# A nanobody against ribosomal protein bS6, one mutation at a time

The target is small ribosomal subunit protein bS6, from the Terrabacteria group.

Target sequence: MHTYELMIISHGSLAEDTVQSVIDRFQKLVGDLGGSVDRVDHWGKREFAYEIDHMREGYYTVLDIQLPGDQLAELERQLHIADEVVRHKAIRPDLRTKKVG

Starting nanobody, numbered sequentially along its chain: QVQLQESGGGLVQPGGSLRLSCAASGFSIYDYVMSWVRQAPGEGREWVSDILDRFGVMFYADSVKGRFTIARDNVKNTLYLLMDSLKSDDTAVYYCARPATRYSPPGIESLAHWGQGTQVTVSS

The predicted pose of the binder on its target:
């Protein structure tokens, strides 16, 4: 079981209710793959620095998840084929953050 | 503790270039959304650019897109704003800022720690 930060960029043409439904689908998928979702942060609609897939904007959502290490590839596969998802990125956050005062 | 110190402002002619720096301490800029925000005299704050370094994305306001570049040096823990093709309406105090937590979204409303600002003046 590993901790990941997952960024999902959803199509800018979508209504906010639709974006919420898309994110809910992937939260359920994390659970179906044996993981859990610790946190969901909806960052809202943001303009891209350059055009991505003929769009200039998208909805950014960041999730903190727990997932069995062998299930990340399946989660990313599902994100890749979803029409509503423009881009995604998963990272291991604990490797870069120190809590030393 | 958390400290942000801007520098590099000054007087330049239209069409000129300037590099702003923001030295950060008490946290790693890699882990937070880092933002540049500017304020012209008598106006509200205007968002300029964000960097989410851990995800490798940068955002720019339409008014600066193609002219300004946000950058960082994680070894020096320093944020930069490279400004080219400066215009008179770029005249403002420029602030770097960070939200309260690493989990905070981008946006002016999320910004909790601010530097003191550095003045940029573009005039002929």
């Amino acid at each position: 079981m590993h901790t990941y930060e997952l960024m999902i960029i959803s199509h800018g043409s979508l209504a906010e209710d639709t974006v919420q439904s898309v994110i809910d689908r992937f939260q359920k998928l994390v659970g179906d793959l044996g993981g859990s979702v610790d946190r969901v942060d909806h960052w809202g609609k943001r303009e891209f620095a350059y055009e991505i897939d003929h769009m200039r904007e998208g909805y950014y959502t960041v999730l903190d998840i727990q997932l069995p290490g062998d299930q990340l590839a399946e989660l990313e596969r599902q994100l890749h084929i979803a029409d509503e998802v423009v881009r995604h990125k998963a990272i291991r956050p604990d490797l870069r953050t120190k809590k030393v005062g | 503790q958390v400290q942000l110190q801007e520098s590099g402002g000054g007087l330049v002619q239209p069409g000129g270039s300037l590099r702003l720096s923001c030295a950060a301490s008490g946290f790693s800029i890699y882990d937070y959304v880092m933002s540049w925000v500017r304020q012209a005299p008598g106006e509200g704050r205007e968002w300029v650019s964000d960097i989410l370094d851990r995800f490798g994305v940068m955002f720019y306001a339409d008014s600066v897109k193609g002219r300004f570049t946000i950058a960082r040096d994680n070894v020096k823990n320093t944020l930069y704003l490279l400004m080219d093709s400066l215009k008179s309406d770029d005249t403002a105090v420029y602030y770097c800022a960070r939200p309260a937590t690493r989990y905070s979204p981008p946006g002016i409303e999320s910004l909790a720690h601010w530097g003191q600002g550095t003045q940029v003046t573009v005039s002929s």

All structures and binding outcomes here are computational predictions, and none comes from an experiment.

## Side chains of the three CDR loops

Q: The nanobody's Y103, in CDR3, rests against target R39. What does Y103H do?

A: It scores above the starting design and becomes the current lead. H103 still rests against R39, and nanobody F55 gains a contact with target L6. The smaller ring may let the binder settle a little differently on the target's strands.

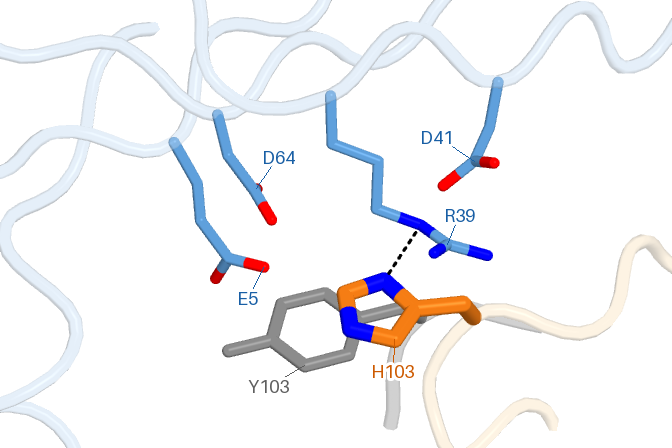
Y103H near target E5, R39, D41 and D64, with the old side chain in gray, the new one in orange and target residues in blue. Dashes in these pictures mark polar contacts in a single prediction; the text counts only contacts that most of the models share.

Q: F55, in CDR2, nestles among target E5, L6, M7, V62, K89 and I91. How does F55H fare?

A: This design is far less likely to bind than the current lead, by the model, and has no reliable placement on the target. The patch is largely hydrophobic, so a smaller, polar ring is probably a poor substitute for phenylalanine.

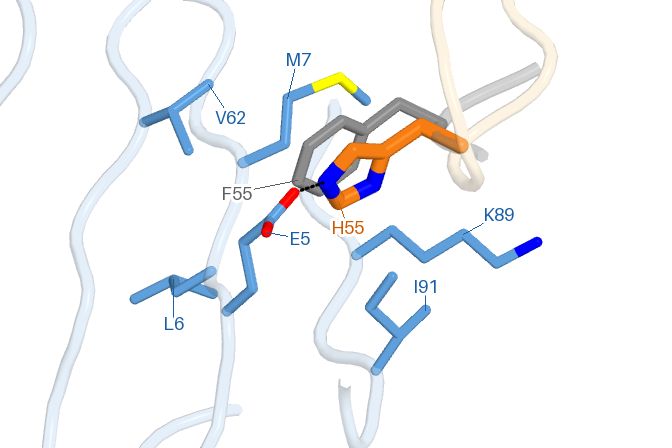
F55H among target E5, L6, M7, V62, K89 and I91.

Q: M58, also in CDR2, only grazes target A49. What happens with M58A?

A: It comes out behind the current lead in the prediction. Alanine grazes A49 too, so the contacts do not explain the drop. Methionine may help support the nanobody's own structure.

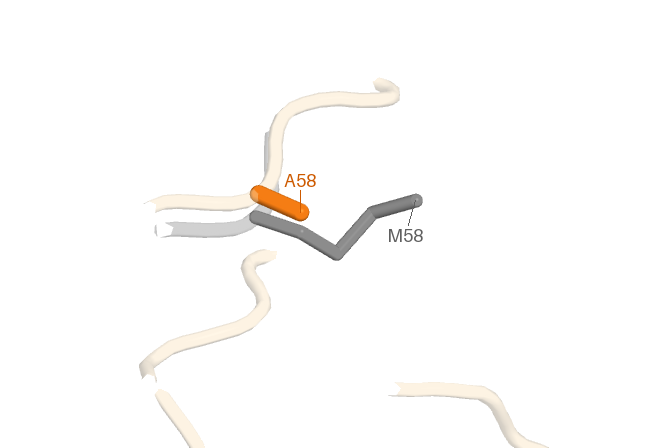
M58A, with no target residue near enough to draw.

Q: In CDR1, Y30 lies against target R96. What is the effect of Y30D?

A: The design scores far below the current lead, and its position on the target is uncertain. An acid beside an arginine looks attractive on paper, but short aspartate probably cannot replace the broad surface of a tyrosine ring.

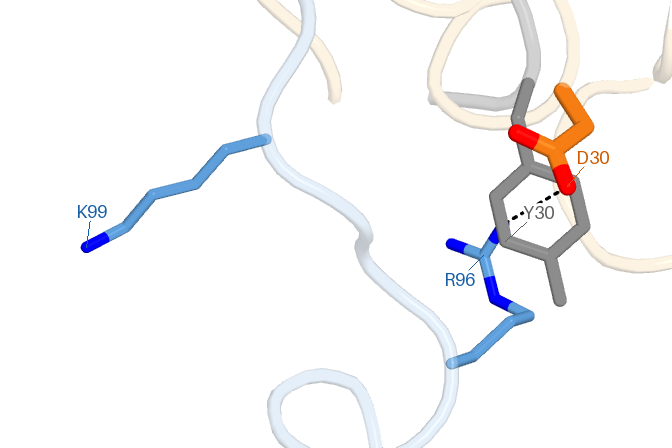
Y30D near target R96 and K99.

## CDR3 and target W43, R46 and E5

Q: The nanobody's S104 makes only glancing contact with target W43. How does S104F compare?

A: In the prediction, it falls far behind the current lead. The new ring hardly reaches W43, the binder shifts, and its F55 loses contact with target L6. The added bulk seems to disturb the fit without adding useful packing.

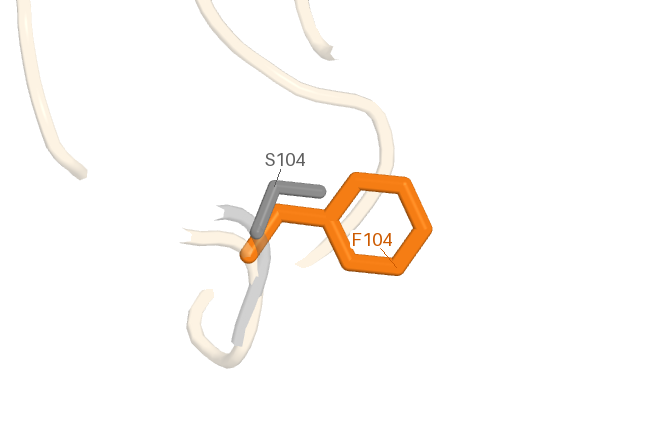
S104F, with no target residue close enough to show.

Q: P106, in CDR3, presses against target W43 and R46, with a backbone hydrogen bond to R46. What follows from P106I?

A: By the model, binding is much less likely than for the current lead. No dependable complex emerges. Isoleucine is also nonpolar, but it lacks the ring that restrains proline's backbone, and that restraint may hold the loop in shape.

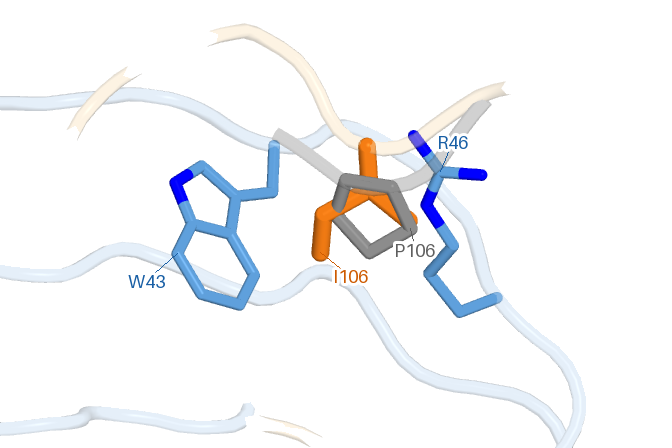
P106I laid onto the earlier design's pose, beside target W43 and R46.

Q: P106E puts an acid in place of the same proline, next to target W43 and R46. Where does it land?

A: Far below the current lead in score, with no trustworthy placement. Glutamate could in principle pair with R46, but both substitutions suggest that proline's compact shape and rigidity matter more here.

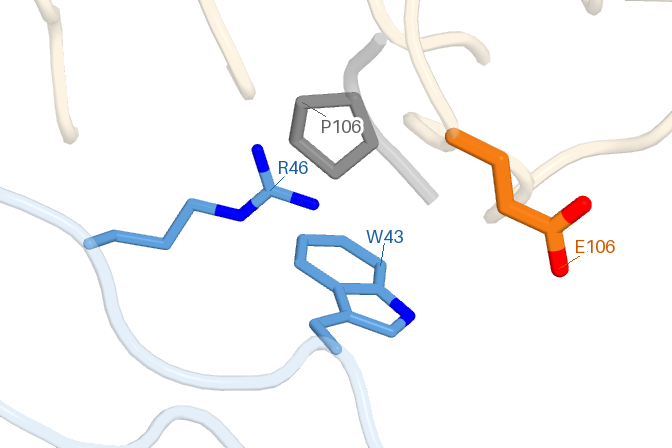
P106E overlaid on the earlier design's pose, with target W43 and R46.

Q: Earlier in CDR3, R102 forms a salt bridge with target E5. What does R102Q change?

A: The design comes out far behind the current lead in the prediction. Q102 keeps no consistent contact with the target. Glutamine is polar but neutral, so the lost charge pairing is the likely cause.

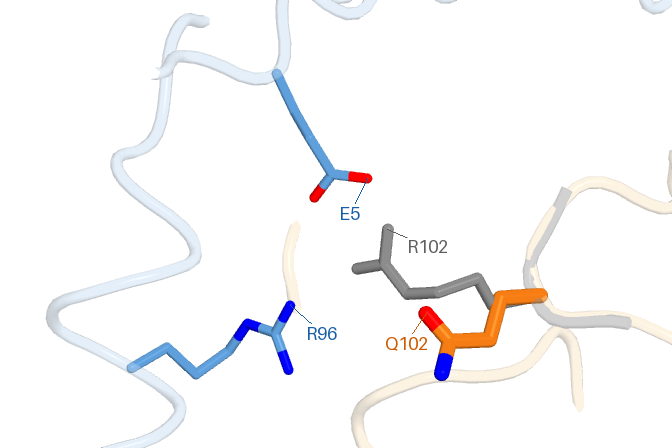
R102Q near target E5 and R96.

## The rim of the interface

Q: M58 of CDR2 brushes target A49. What about M58P?

A: It scores far below the current lead, and the model cannot place it with confidence. Like alanine, proline gives up the long side chain. It also removes a backbone hydrogen bond donor and restricts the chain, which may distort the stretch carrying nanobody V57 and F59.

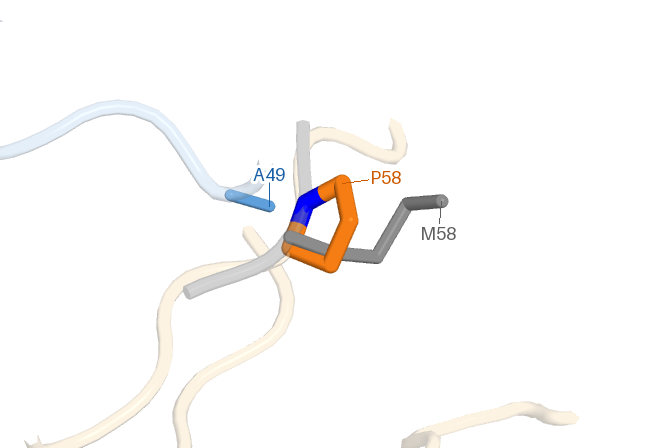
M58P beside target A49.

Q: Y30S puts a small polar residue where the CDR1 tyrosine meets target R96. How does it do?

A: The model makes it less likely to bind than the current lead. S30 scarcely reaches R96, and the binder shifts. Its H103 gains a backbone hydrogen bond to target W43, while its F55 loses target L6. The new bond apparently does not make up for the lost packing.

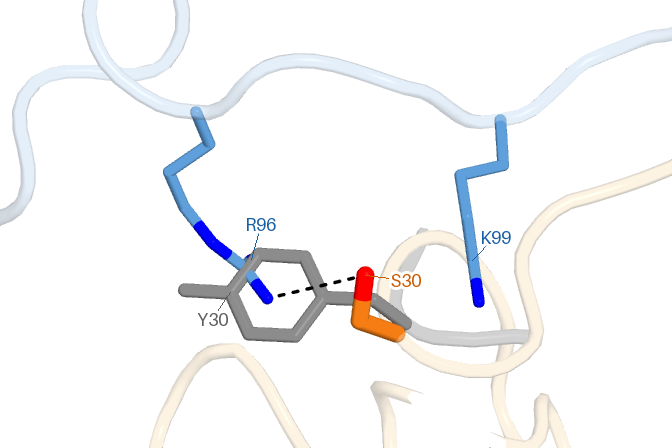
Y30S near target R96 and K99.

Q: S110, in CDR3, has no lasting contact with the target. What does S110N do?

A: This design comes out ahead in the prediction and becomes the current lead, carrying Y103H with it. N110 has no lasting target contact either, so the contacts leave the gain unexplained. An effect on the loop's shape is one possibility.

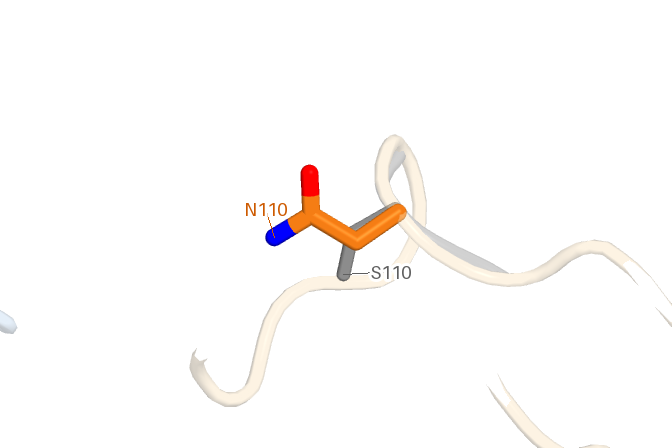
S110N, with no target residue near enough to draw.

## Loops facing the target's strands and C-terminal stretch

Q: R54, in CDR2, makes a salt bridge with target E5 and leans on target I91. How does R54H fare?

A: It scores far below the current lead, leaving no convincing bound arrangement. Histidine is shorter and mostly uncharged at neutral pH, so it probably cannot maintain the pairing with E5.

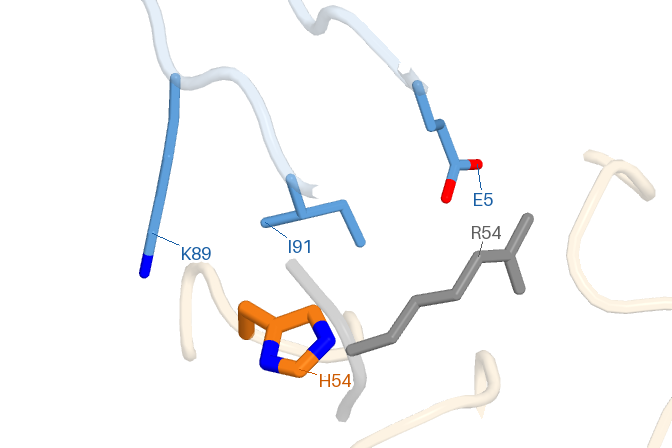
R54H with target E5, K89 and I91.

Q: D31, in CDR1, does not consistently touch the target. What comes of D31Q?

A: The prediction puts it behind the current lead. Q31 gains a hydrogen bond to the backbone of target D94, so the contacts do not account for the loss. An exposed hydrogen bond competes with water and may be worth little.

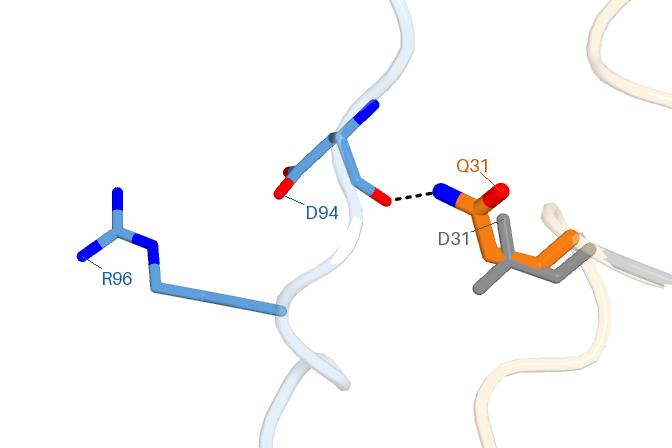
D31Q near target D94 and R96.

Q: With N110 in place, nanobody P106 still sits against target W43 and R46 and keeps its backbone hydrogen bond to R46. What does P106E do in this setting?

A: It is far less likely to bind than the current lead, by the model, and again has no reliable placement. The apparent need for proline persists after the change further along CDR3.

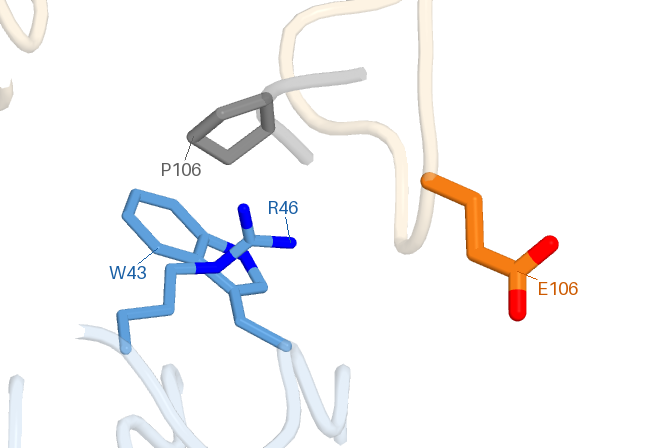
P106E superimposed on the earlier design's pose, next to target W43 and R46.

Q: Y30R replaces the CDR1 ring lying against target R96 with a long, positive side chain. What is the result?

A: The design scores below the current lead. R30 still lies along R96 and adds a hydrogen bond to target T97, but it brings like charges together. Repulsion may outweigh the new bond. Tyrosine ranks above aspartate, serine and arginine here, perhaps because it is both broad and neutral.

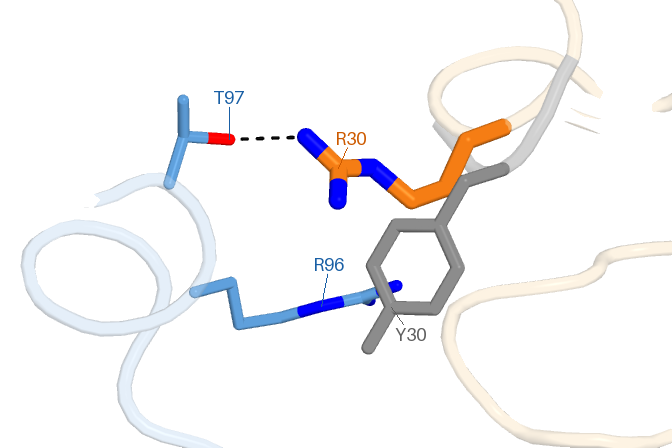
Y30R beside target R96 and T97.

Q: In CDR2, R54 pairs with target E5 and touches target I91. How does R54K compare?

A: It is more likely to bind, by the model, and joins Y103H and S110N in the current lead. K54 keeps the salt bridge and the I91 contact and adds a backbone hydrogen bond to target K89. Nanobody V33 also comes to rest on target W43. Lysine preserves the charge with a slimmer tip, which may allow a closer fit.

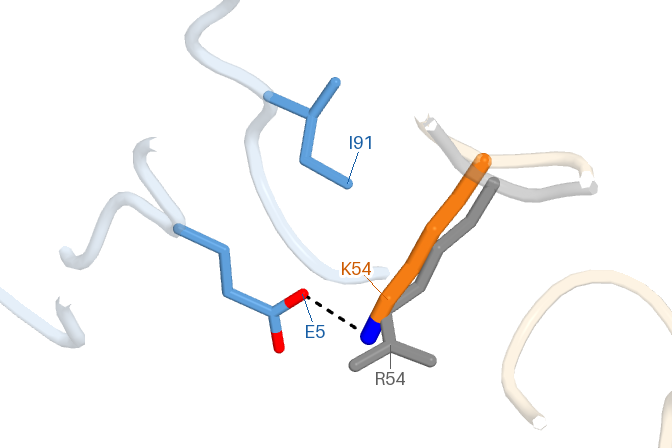
R54K with target E5 and I91.

Q: The ring of nanobody F55 contacts target E5, L6, M7, V62, K89 and I91. What happens with F55L?

A: It comes out far behind the current lead in the prediction, with no well-defined complex. Hydrophobicity alone seems insufficient. Together with F55H, this suggests that the patch suits a side chain that is large, flat and nonpolar all at once.

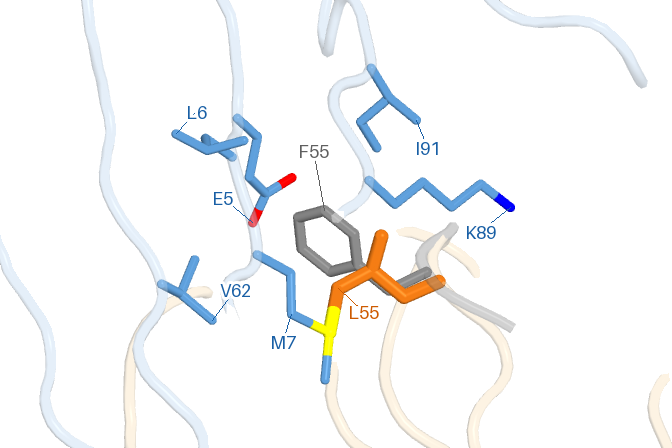
F55L among target E5, L6, M7, V62, K89 and I91.

Q: Nanobody K54 has a salt bridge to target E5, a backbone hydrogen bond to target K89 and contact with target I91. What does K54Y do?

A: The design scores far below the current lead, and its placement is uncertain. Both rings tried here lose heavily while arginine and lysine are accommodated, which points to a need for a flexible, positive side chain.

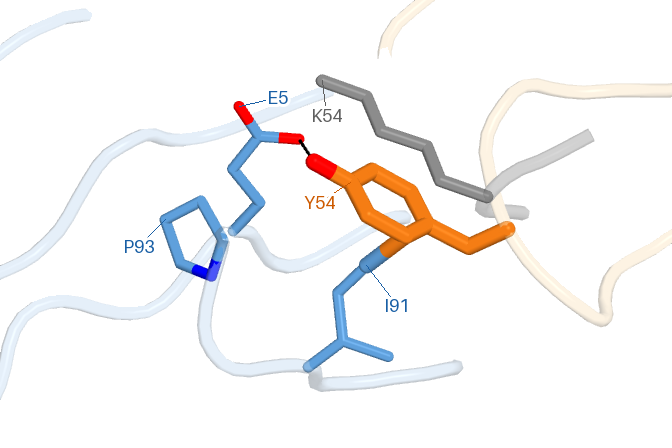
K54Y near target E5, I91 and P93.

Q: P99, at the base of CDR3, makes no sustained contact with the target. How does P99A fare?

A: By the model, it is much less likely to bind than the current lead, and no dependable pose emerges. Direct contacts cannot explain this. The proline may set the path of CDR3 and so position the residues that do reach the target.

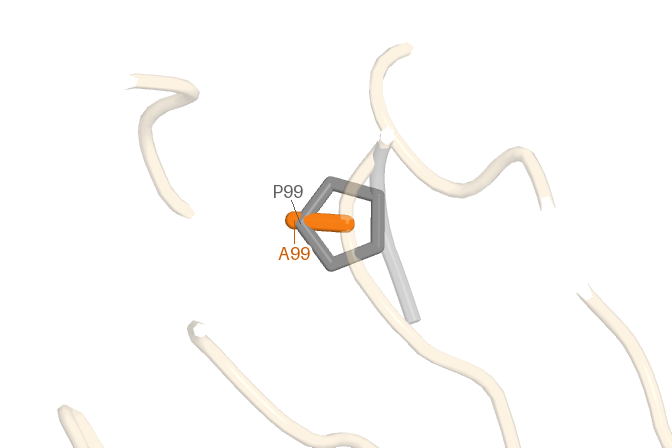
P99A laid onto the earlier design's pose, with no target residue close enough to show.

## The interface as a whole

The best design in the series carries the mutations R54K, Y103H and S110N, and it comes out far ahead of the starting nanobody in the prediction. Its interface is modelled with confidence.

Its sequence: QVQLQESGGGLVQPGGSLRLSCAASGFSIYDYVMSWVRQAPGEGREWVSDILDKFGVMFYADSVKGRFTIARDNVKNTLYLLMDSLKSDDTAVYYCARPATRHSPPGIENLAHWGQGTQVTVSS

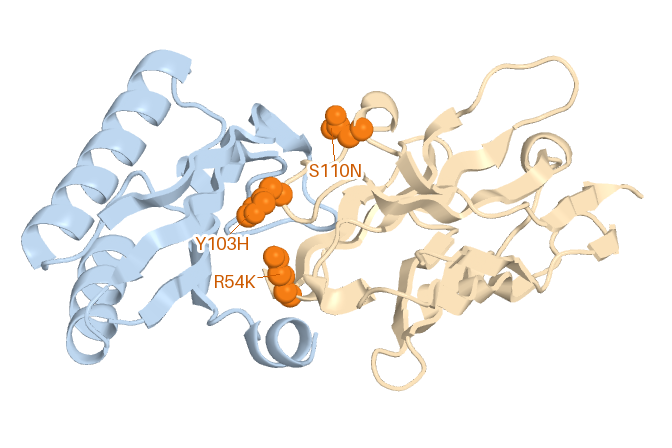
The whole final complex, with the target in pale blue, the nanobody in pale orange and the side chains that differ from the start as orange spheres.

The predictions favor a binder that covers the strands of bS6 with CDR2 and CDR3. Phenylalanine at binder position 55 suits the hydrophobic patch around target M7, V62 and I91. Positive side chains at binder positions 54 and 102 pair with target E5, with lysine preferred over arginine at 54. Proline at 106 fits against target W43 and R46, and histidine at 103 is favored over tyrosine beside target R39.

The binder's V33, L52, F59 and P105 also surround target W43, and its K65 pairs with target E47, though no mutation tests those positions. Around the edges, the predictions favor keeping the binder's Y30, D31, M58 and P99, along with a small serine at 104 and asparagine at 110, even though none is a firm contact in the final complex.

The changes to avoid, by the model, are shrinking the binder's F55 or making it polar, removing a positive charge that faces target E5, replacing P99 or P106, adding bulk at 104 and putting proline at 58. An extra hydrogen bond at the rim is not enough by itself to make binding more likely in these predictions.